Q: The target is a putative phosphodiesterase from Bdellovibrio: MMGHRGARDRAPENTLRSFEFALQSGVAAVEFDIHESRDGVWVVHHDDTLDRTTTSTGRVGACTWAELSQVRTNEGDSLPRLEQVLELFKRAPTQLQIEVKSPGNFRALADLLEKNFPAERLTVISFNHRWLREFRDHSSIKTTCLLFGLPLNPVQIMESAKAQGISLSVNWIDQQLVAECHAAGFSVTAWNANDEATYQKMKQLGVDCLGTDVPFTAASWV

The starting design is a 91-residue minibinder: MRKNLSEEEKEELFQYIKEELPPLVKEVKAFLIAEHAAGAPTPETLKEKKRLEQKYKGLVIEYQDYAGVSKDEEKIEQLEAQIIEIANPIH

Structure prediction before any mutation:
């Protein structure tokens, strides 16, 4: 199981507290979201604005890190820097899926990741496949294409982006997609299993990674 | 997937999808605010998320049917942009 934005059933999304609870839940993987600040710092946050999950307003990419360091979630948590999350997981066996939500300096991102974490435990993901292709120009870290709907040619999509996997909602994934991806040597991620029936269906399909918003509840399904 | 739509049926399908997407965008944005305000996921927020995801899936299927038979690239691109606006916030 993979904790979506950490452990959202215990703490606010994309916070160090959420990631600490994700470790306690025993998940094999954690997913989180990053944006680049105005001054080139990779910050853990989902939306391109601060408004929904914090007491602040405005665009993440318009703020410096000095400004973002003052931002608090509605429960009082800080926004993590990417390095803080990497350090938190470094001594655990946990796999990380890192979703890139903004454009930015992907060479600097690749350098930061490779310096601070075992590359084999990382996957960079995005709905923007051009960003994934650009990232791969600077790194051999695995990438995964996030997609809308069920593609006709998933292997071609991944090859064009130089990616090693595909990630789809549980509502789209079927046996044919999984079989086609596996036959070509590509992985399949599904998101999100928030009930036991969905978990059992995805397990039966043989998906390689399965996201959840409720990792503590999901522990009882395993 | 629908395969043999008349030009009138193609236009009706386009208008249906075009009219249904903006209200769904509003529902998703409102849901995300409410989900966050609840703190942890609840049975109620998980049920609403599943309902919205099924509604979204239904419109993506209709979009795929339209895109598979239409030669109007501008209309296809217009619908795709609205679909992307829903999917990014969900993940």
């Amino acid at each position: 199981m993979m904790g979506h934005r950490g452990a959202r059933d215990r703490a606010p999304e994309n916070t160090l507290r959420s990631f600490e609870f994700a470790l306690q839940s025993g998940v094999a993987a954690v997913e989180f979201d990053i944006h680049e600040s105005r001054d080139g710092v990779w910050v853990v946050h989902h939306d391109d604005t601060l408004d929904r999950t914090t007491t602040s307003t405005g665009r993440v990419g318009a703020c410096t890190w000095a400004e973002l360091s003052q931002v608090r979630t509605n429960e009082g948590d800080s926004l993590p820097r990417l390095e803080q999350v990497l350090e938190l997981f470094k001594r655990a066996p946990t796999q990380l899926q890192i979703e890139v939500k903004s454009p930015g300096n992907f060479r600097a991102l690749a350098d930061l990741l490779e310096k601070n974490f075992p590359a084999e435990r990382l996957t960079v993901i995005s709905f923007n496949h051009r960003w994934l292709r650009e990232f791969r120009d600077h790194s051999s870290i695995k990438t995964t294409c996030l997609l809308f709907g069920l593609p006709l040619n998933p292997v071609q999509i991944m090859e064009s982006a130089k990616a090693q996997g595909i990630s789809l909602s549980v509502n789209w994934i079927d046996q044919q997609l999984v079989a086609e991806c596996h036959a070509a040597g590509f992985s399949v991620t599904a998101w999100n299993a928030n009930d036991e029936a969905t978990y059992q269906k995805m397990k039966q399909l043989g998906v390689d990674c399965l996201g959840t918003d409720v990792p503590f509840t999901a522990a009882s399904w395993v | 997937m629908r395969k043999n739509l008349s030009e009138e049926e193609k236009e009706e399908l386009f208008q249906y999808i075009k009219e249904e997407l903006p209200p769904l965008v509003k529902e998703v944005k409102a849901f995300l605010i409410a989900e966050h305000a609840a703190g942890a996921p609840t049975p109620e927020t998980l049920k609403e998320k599943k309902r919205l995801e099924q509604k979204y899936k239904g419109l993506v299927i209709e979009y795929q049917d339209y895109a598979g038979v239409s030669k109007d690239e501008e209309k296809i691109e217009q619908l795709e942009a609205q679909i992307i606006e829903i999917a990014n916030p969900i993940h």

Where do they meet?

A: The binder's first helix lies against target loops carrying R8, R52 and T53. Its second helix forms salt bridges with target D195 and D213, then passes N171 and W172. Its third helix and terminal H91 reach a hydrophobic patch made of target F127, L146, F148 and W191. All structures and binding effects here are computed predictions, not experimental measurements.

Q: What happens with L32E, E53D and I84Q, one swap in each helix?

A: This variant is predicted to weaken binding. Originally, L32 grazes target R52, E53 grazes target N171, and I84 rests against target F148. The variant cannot be placed reliably, so its contacts are unknown and no single swap takes the blame. The start remains the incumbent, meaning the best design so far.

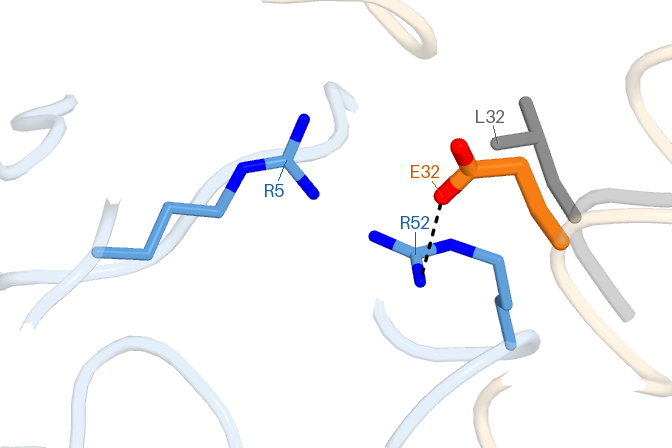
L32E is shown near target R5 and R52, with the old side chain gray, the new one orange and target residues blue. The close-ups each come from a single predicted structure, whose polar contacts are dashed; some don't hold up in repeat predictions, and the text doesn't count them.

Q: What about Q64F, in the second helix?

A: It is predicted to destabilize the complex and is dropped. Q64 lightly touches target G149, L150 and W172. A rigid aromatic ring may fit there less well than a flexible amide, though there is no dependable pose to confirm that.

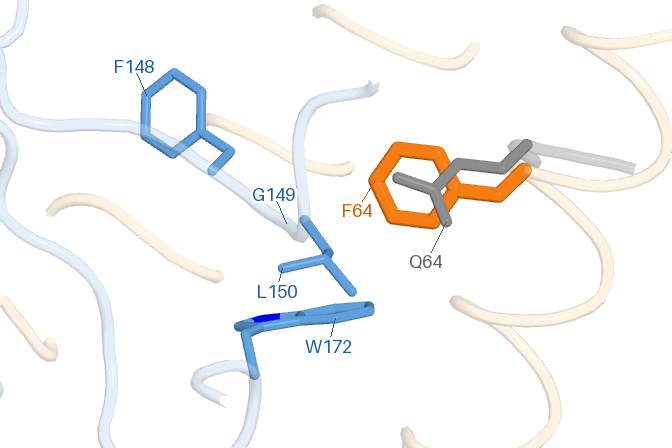
Q64F is overlaid on the earlier design's pose, beside target F148, G149, L150 and W172.

Q: And L32M, in the first helix?

A: This swap is predicted to strengthen binding, making it the new incumbent. Where leucine only brushes target R52, methionine packs against it, plausibly because its longer, flexible chain can follow the arginine's hydrocarbon stem. Elsewhere, binder E80 gains packing with target F148 as A87 loses it, and binder N88 meets target F127. Binder E35 also comes near the like-charged target D213.

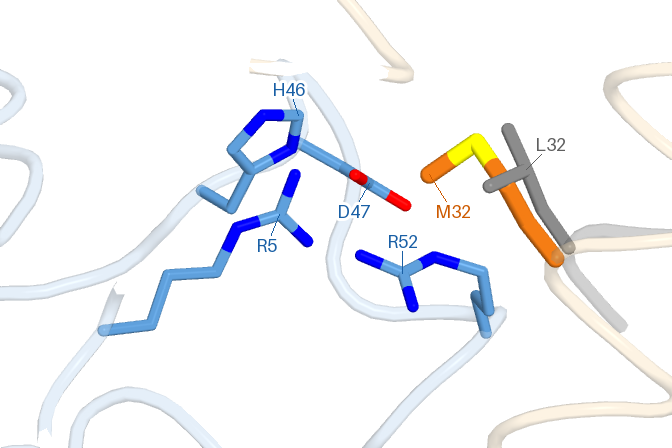
L32M is shown with target R5, H46, D47 and R52.

Q: How do Y56F and Q64F in the second helix fare with I90A in the third?

A: Together they are predicted to weaken binding greatly, so the incumbent stays. In it, Y56 skims target F148, Q64 now hydrogen-bonds to the backbone of target L150, and I90 leans on target W191. Removing the amide and shortening the isoleucine could both matter, but the variant's placement is uncertain.

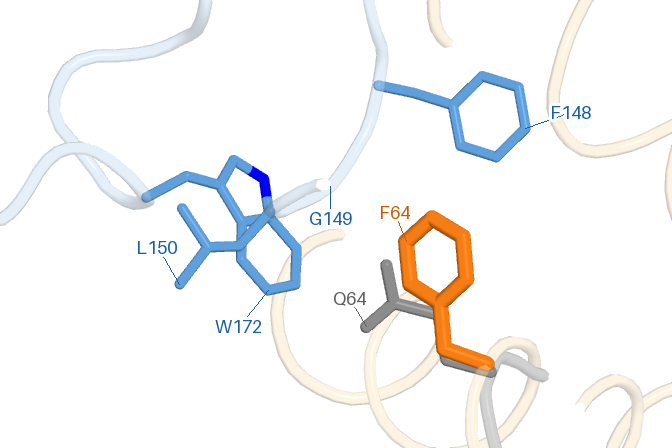
Q64F from this variant is laid onto the earlier pose, near target F148, G149, L150 and W172.

Q: What does M32E do alone?

A: It is predicted to destabilize the complex severely, and methionine is kept. Glutamate might seem a natural partner for target R52, yet no trustworthy pose emerges. The likely lesson is that this position needs methionine's nonpolar packing along the arginine more than an opposite charge.

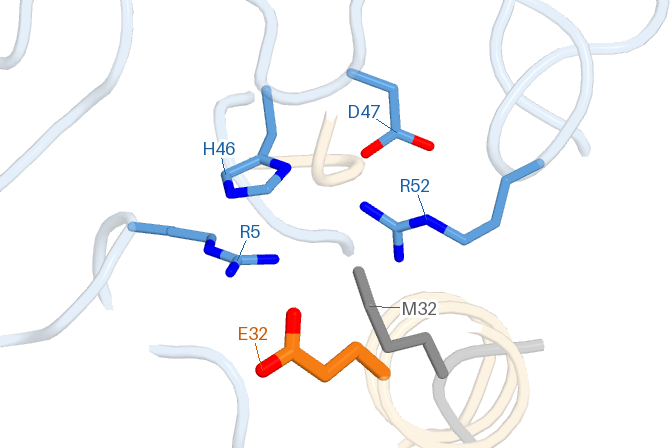
M32E is superimposed on the earlier pose, with target R5, H46, D47 and R52.

Q: Suppose K57S and V60Q in the second helix accompany H91I at the terminus?

A: Binding is predicted to weaken sharply, and none is retained. K57 hydrogen-bonds to the backbone of target N171 and, like V60, contacts target W172. H91 nestles among target E31, F127, L146 and W191, with a hydrogen bond to E99 and backbone hydrogen bonds to H4 and R5. The swaps may disturb both regions, but no reliable pose shows how.

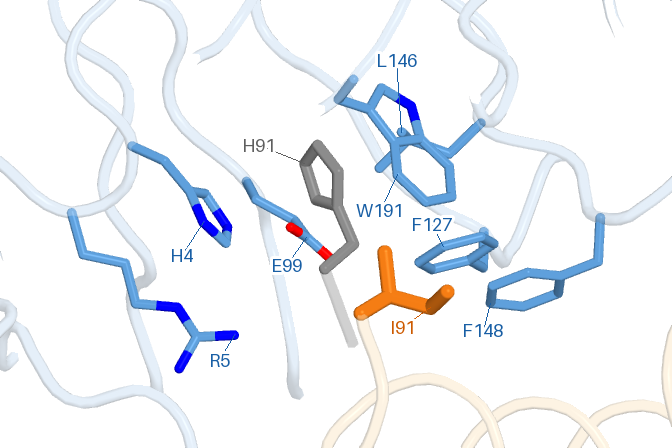
H91I is shown among target H4, R5, E99, F127, L146, F148 and W191.

Q: What about I61T, in the second helix?

A: Predicted binding is essentially unchanged, and the incumbent keeps isoleucine. I61 sits against target W172, which the smaller, more polar threonine scarcely reaches. Binder A87 regains contact with target F148, so either that compensates or the packing at 61 contributes little.

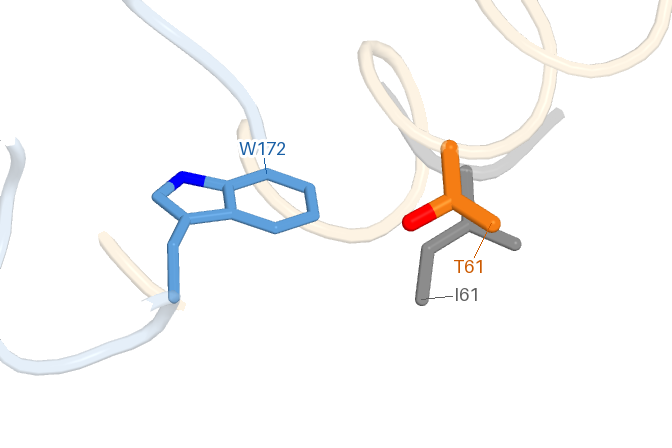
I61T is shown beside target W172.

Q: And H36N in the first helix, A40G in the following loop and A87L in the third helix?

A: This combination is predicted to stabilize the complex and becomes the incumbent. N36 keeps histidine's contact with target T53 and adds a hydrogen bond to the backbone of target R52. G40 gives up alanine's packing against target D9 and just grazes R8, while binder P41 trades target D9 for D213. L87 extends beyond target F127 to F148 and W191, and binder N88 loses its F127 contact. This variant alone cannot show which swap helps.

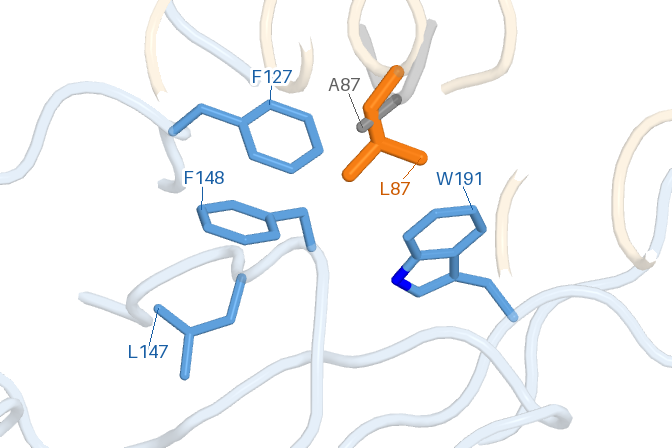
A87L is shown with target F127, L147, F148 and W191.

Q: What if L87A then restores the alanine?

A: The reversal is predicted to strengthen binding and is carried forward. A87 touches target F127 and F148 but not W191. Its neighbors gain packing, N88 against target F127 and I90 against target W191, although I90 loses a backbone hydrogen bond to target R5. Leucine may have crowded them. The preceding gain therefore appears to come from H36N, A40G or both.

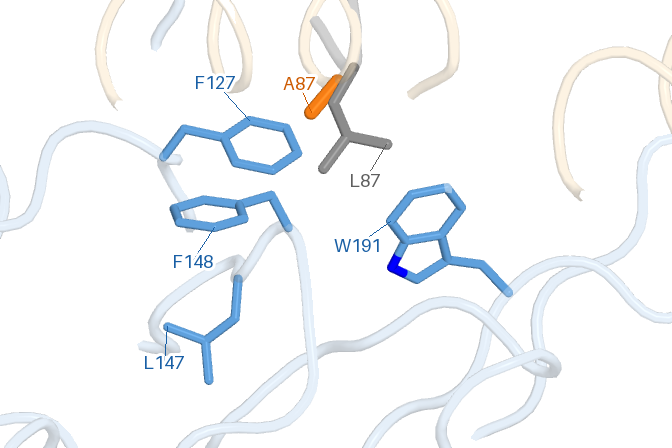
L87A is shown beside target F127, L147, F148 and W191.

Q: How does Q64V compare with that incumbent?

A: It is predicted to weaken binding drastically, so glutamine stays. Valine's side chain cannot replace the hydrogen bond to the backbone of target L150, and the variant has no convincing placement. Since phenylalanine also fares poorly, the position seems to favor a flexible polar side chain.

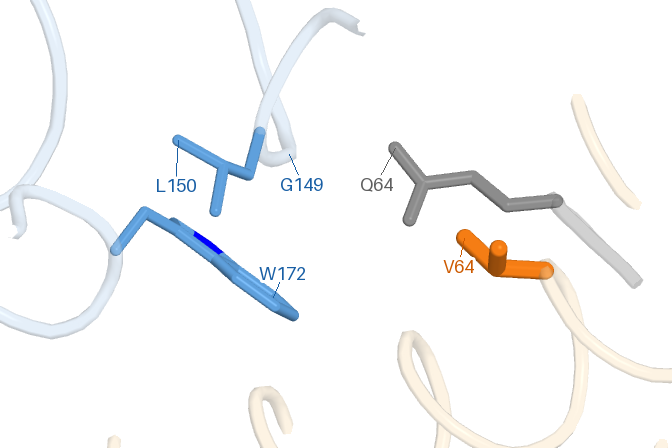
Q64V is shown near target G149, L150 and W172.

Q: What about Q54R, earlier in the same helix?

A: Arginine is predicted to destabilize the complex and is set aside. Q54 hydrogen-bonds to target N171, whereas R54 finds no lasting partner, suggesting that the shorter, neutral amide fits better. Binder Y56 gains a hydrogen bond to the backbone of target F148, but binder V60 loses its packing with that residue.

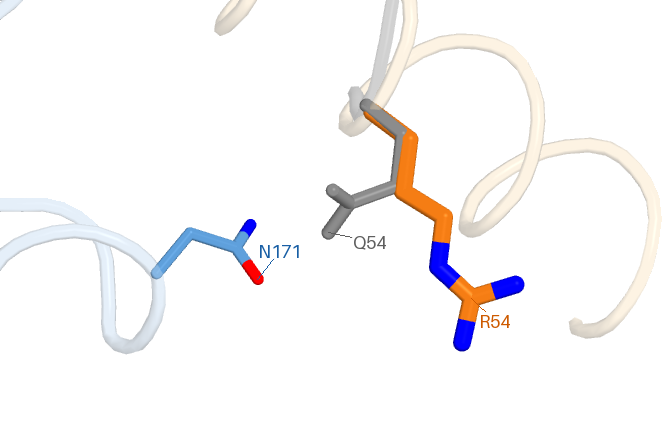
Q54R is shown with target N171.

Q: And nearby Y56M?

A: Binding is predicted to weaken, so tyrosine remains. Y56 only skims target F148, and methionine makes no consistent target contact. Binder Y63 and E80 also lose their packing against F148, which hints that the tyrosine helps position the residues around it.

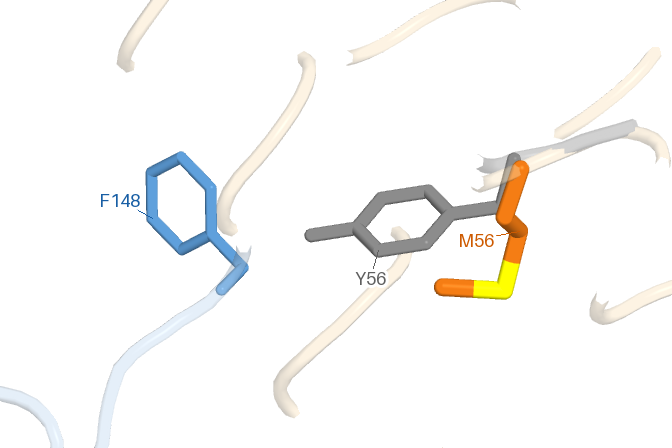
Y56M is shown next to target F148.

Q: What does K57M do, one position along?

A: It is predicted to destabilize the complex greatly and is not kept. Methionine lies against target N171 and W172, but lacks the amino group that bonds to the N171 backbone. Binder Q54 also loses its hydrogen bond to N171, while I61 and I90 lose packing with target W172 and W191, respectively. Lysine apparently supplies both a nonpolar stem and a polar tip that aligns the helix.

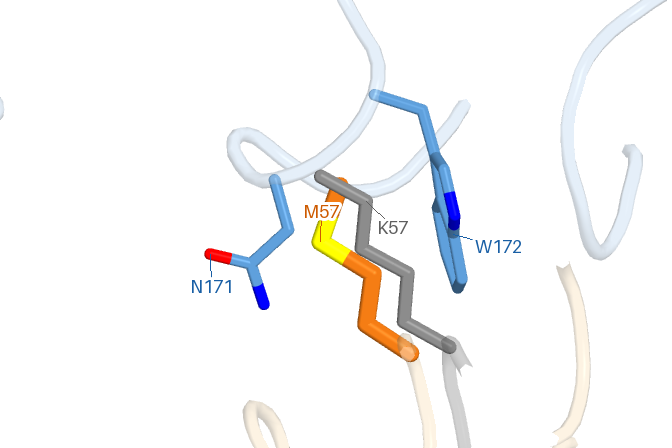
K57M is shown beside target N171 and W172.

Q: Back in the first helix, what about N36F?

A: Predicted stability stays about level, and the incumbent retains asparagine. Phenylalanine forfeits the hydrogen bond to the backbone of target R52, but keeps contact with T53 and adds P12. Extra packing may offset the lost bond, so quite different chemistries seem acceptable here.

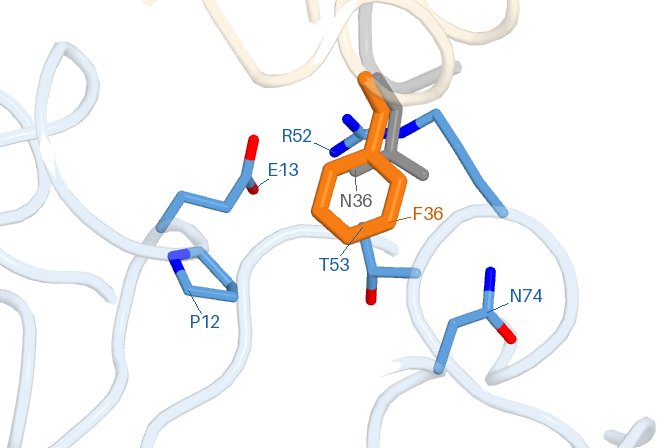
N36F is shown among target P12, E13, R52, T53 and N74.

Q: How does a variant with M32E, I33W and I61F fare?

A: It is predicted to weaken binding substantially, leaving the incumbent in place. E32 hardly reaches target R52, against which methionine packs. W33 keeps isoleucine's contact with R52 and adds target D51, and F61 still meets target W172. Binder N88 loses its packing with target F127. M32E is very damaging alone and could account for the result, so the aromatic swaps cannot be judged separately.

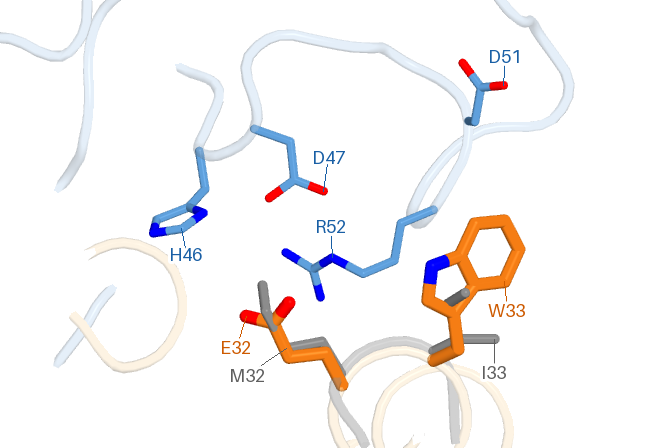
M32E and I33W are shown with target H46, D47, D51 and R52.

Q: What about N88L, in the third helix?

A: This swap is predicted to destabilize the complex and is dropped. Leucine preserves the backbone hydrogen bonds to target H46 and K101 and the packing against F127. It loses asparagine's additional hydrogen bond to K101, probably the cost of replacing an amide with hydrocarbon.

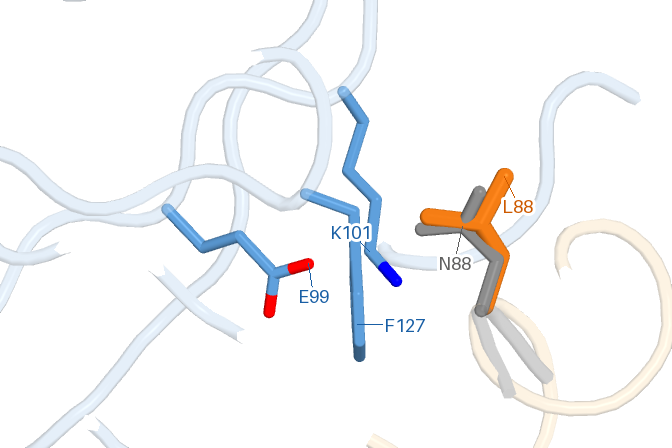
N88L is shown near target E99, K101 and F127.

Q: And P89L, next to it?

A: Leucine is predicted to strengthen binding and joins the incumbent. P89 makes a backbone hydrogen bond to target R5, whereas L89 merely brushes R5 and H46, so the contacts do not explain the gain. One possibility is that leucine, which has the backbone NH that proline lacks, steadies the end of the helix.

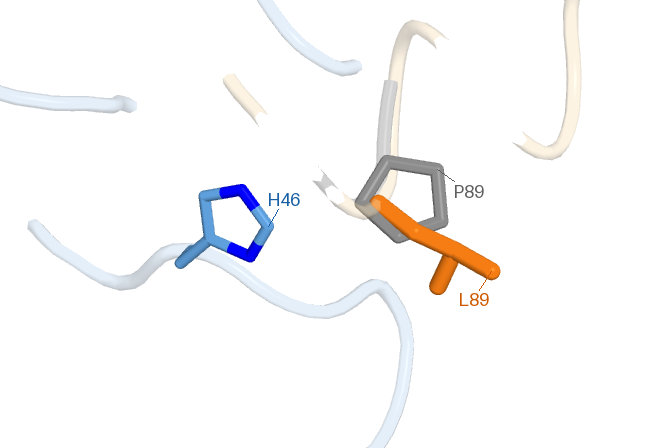
P89L is shown beside target H46.

Q: Which design ranks highest overall?

A: The one carrying L32M, H36N, A40G and P89L, which together are predicted to strengthen binding greatly over the start, with a confidently modelled interface. Its sequence is: MRKNLSEEEKEELFQYIKEELPPLVKEVKAFMIAENAAGGPTPETLKEKKRLEQKYKGLVIEYQDYAGVSKDEEKIEQLEAQIIEIANLIH

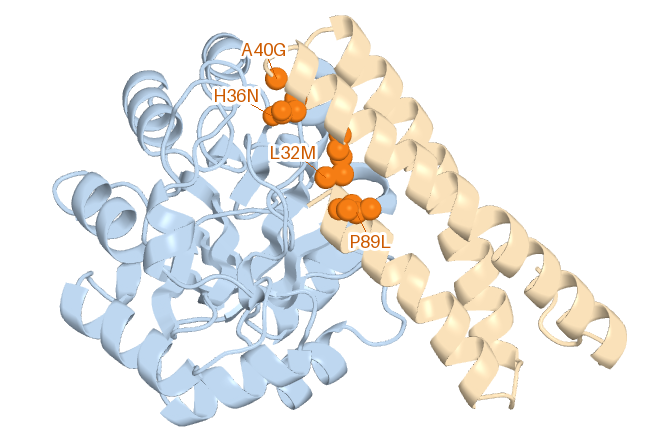
The whole final complex is shown with the target pale blue, the binder pale orange and side chains that differ from the start as orange spheres.

Q: What does this target want from a binder?

A: The predictions favor flexible, nonpolar packing against target R52, with methionine at binder position 32. They also favor well-placed polar side chains: Q54 and K57 for target N171, Q64 for the backbone of target L150, and N88 for target K101. Tyrosine is preferred to methionine at 56, a small alanine to leucine at 87, and leucine to proline at 89.

The favored model also covers target W172, F148 and W191 with nonpolar residues such as V60, I84 and I90, and seats H91 by target E99. Binder E35, K49 and K50 form salt bridges with target R8, D213 and D195, respectively. None of these binder residues is varied alone, so their individual importance is less certain.

Positions 36 and 61 appear to allow some variety. The predictions argue against glutamate at 32, arginine at 54, and hydrophobic replacements that remove the side-chain hydrogen bonds at 57, 64 or 88.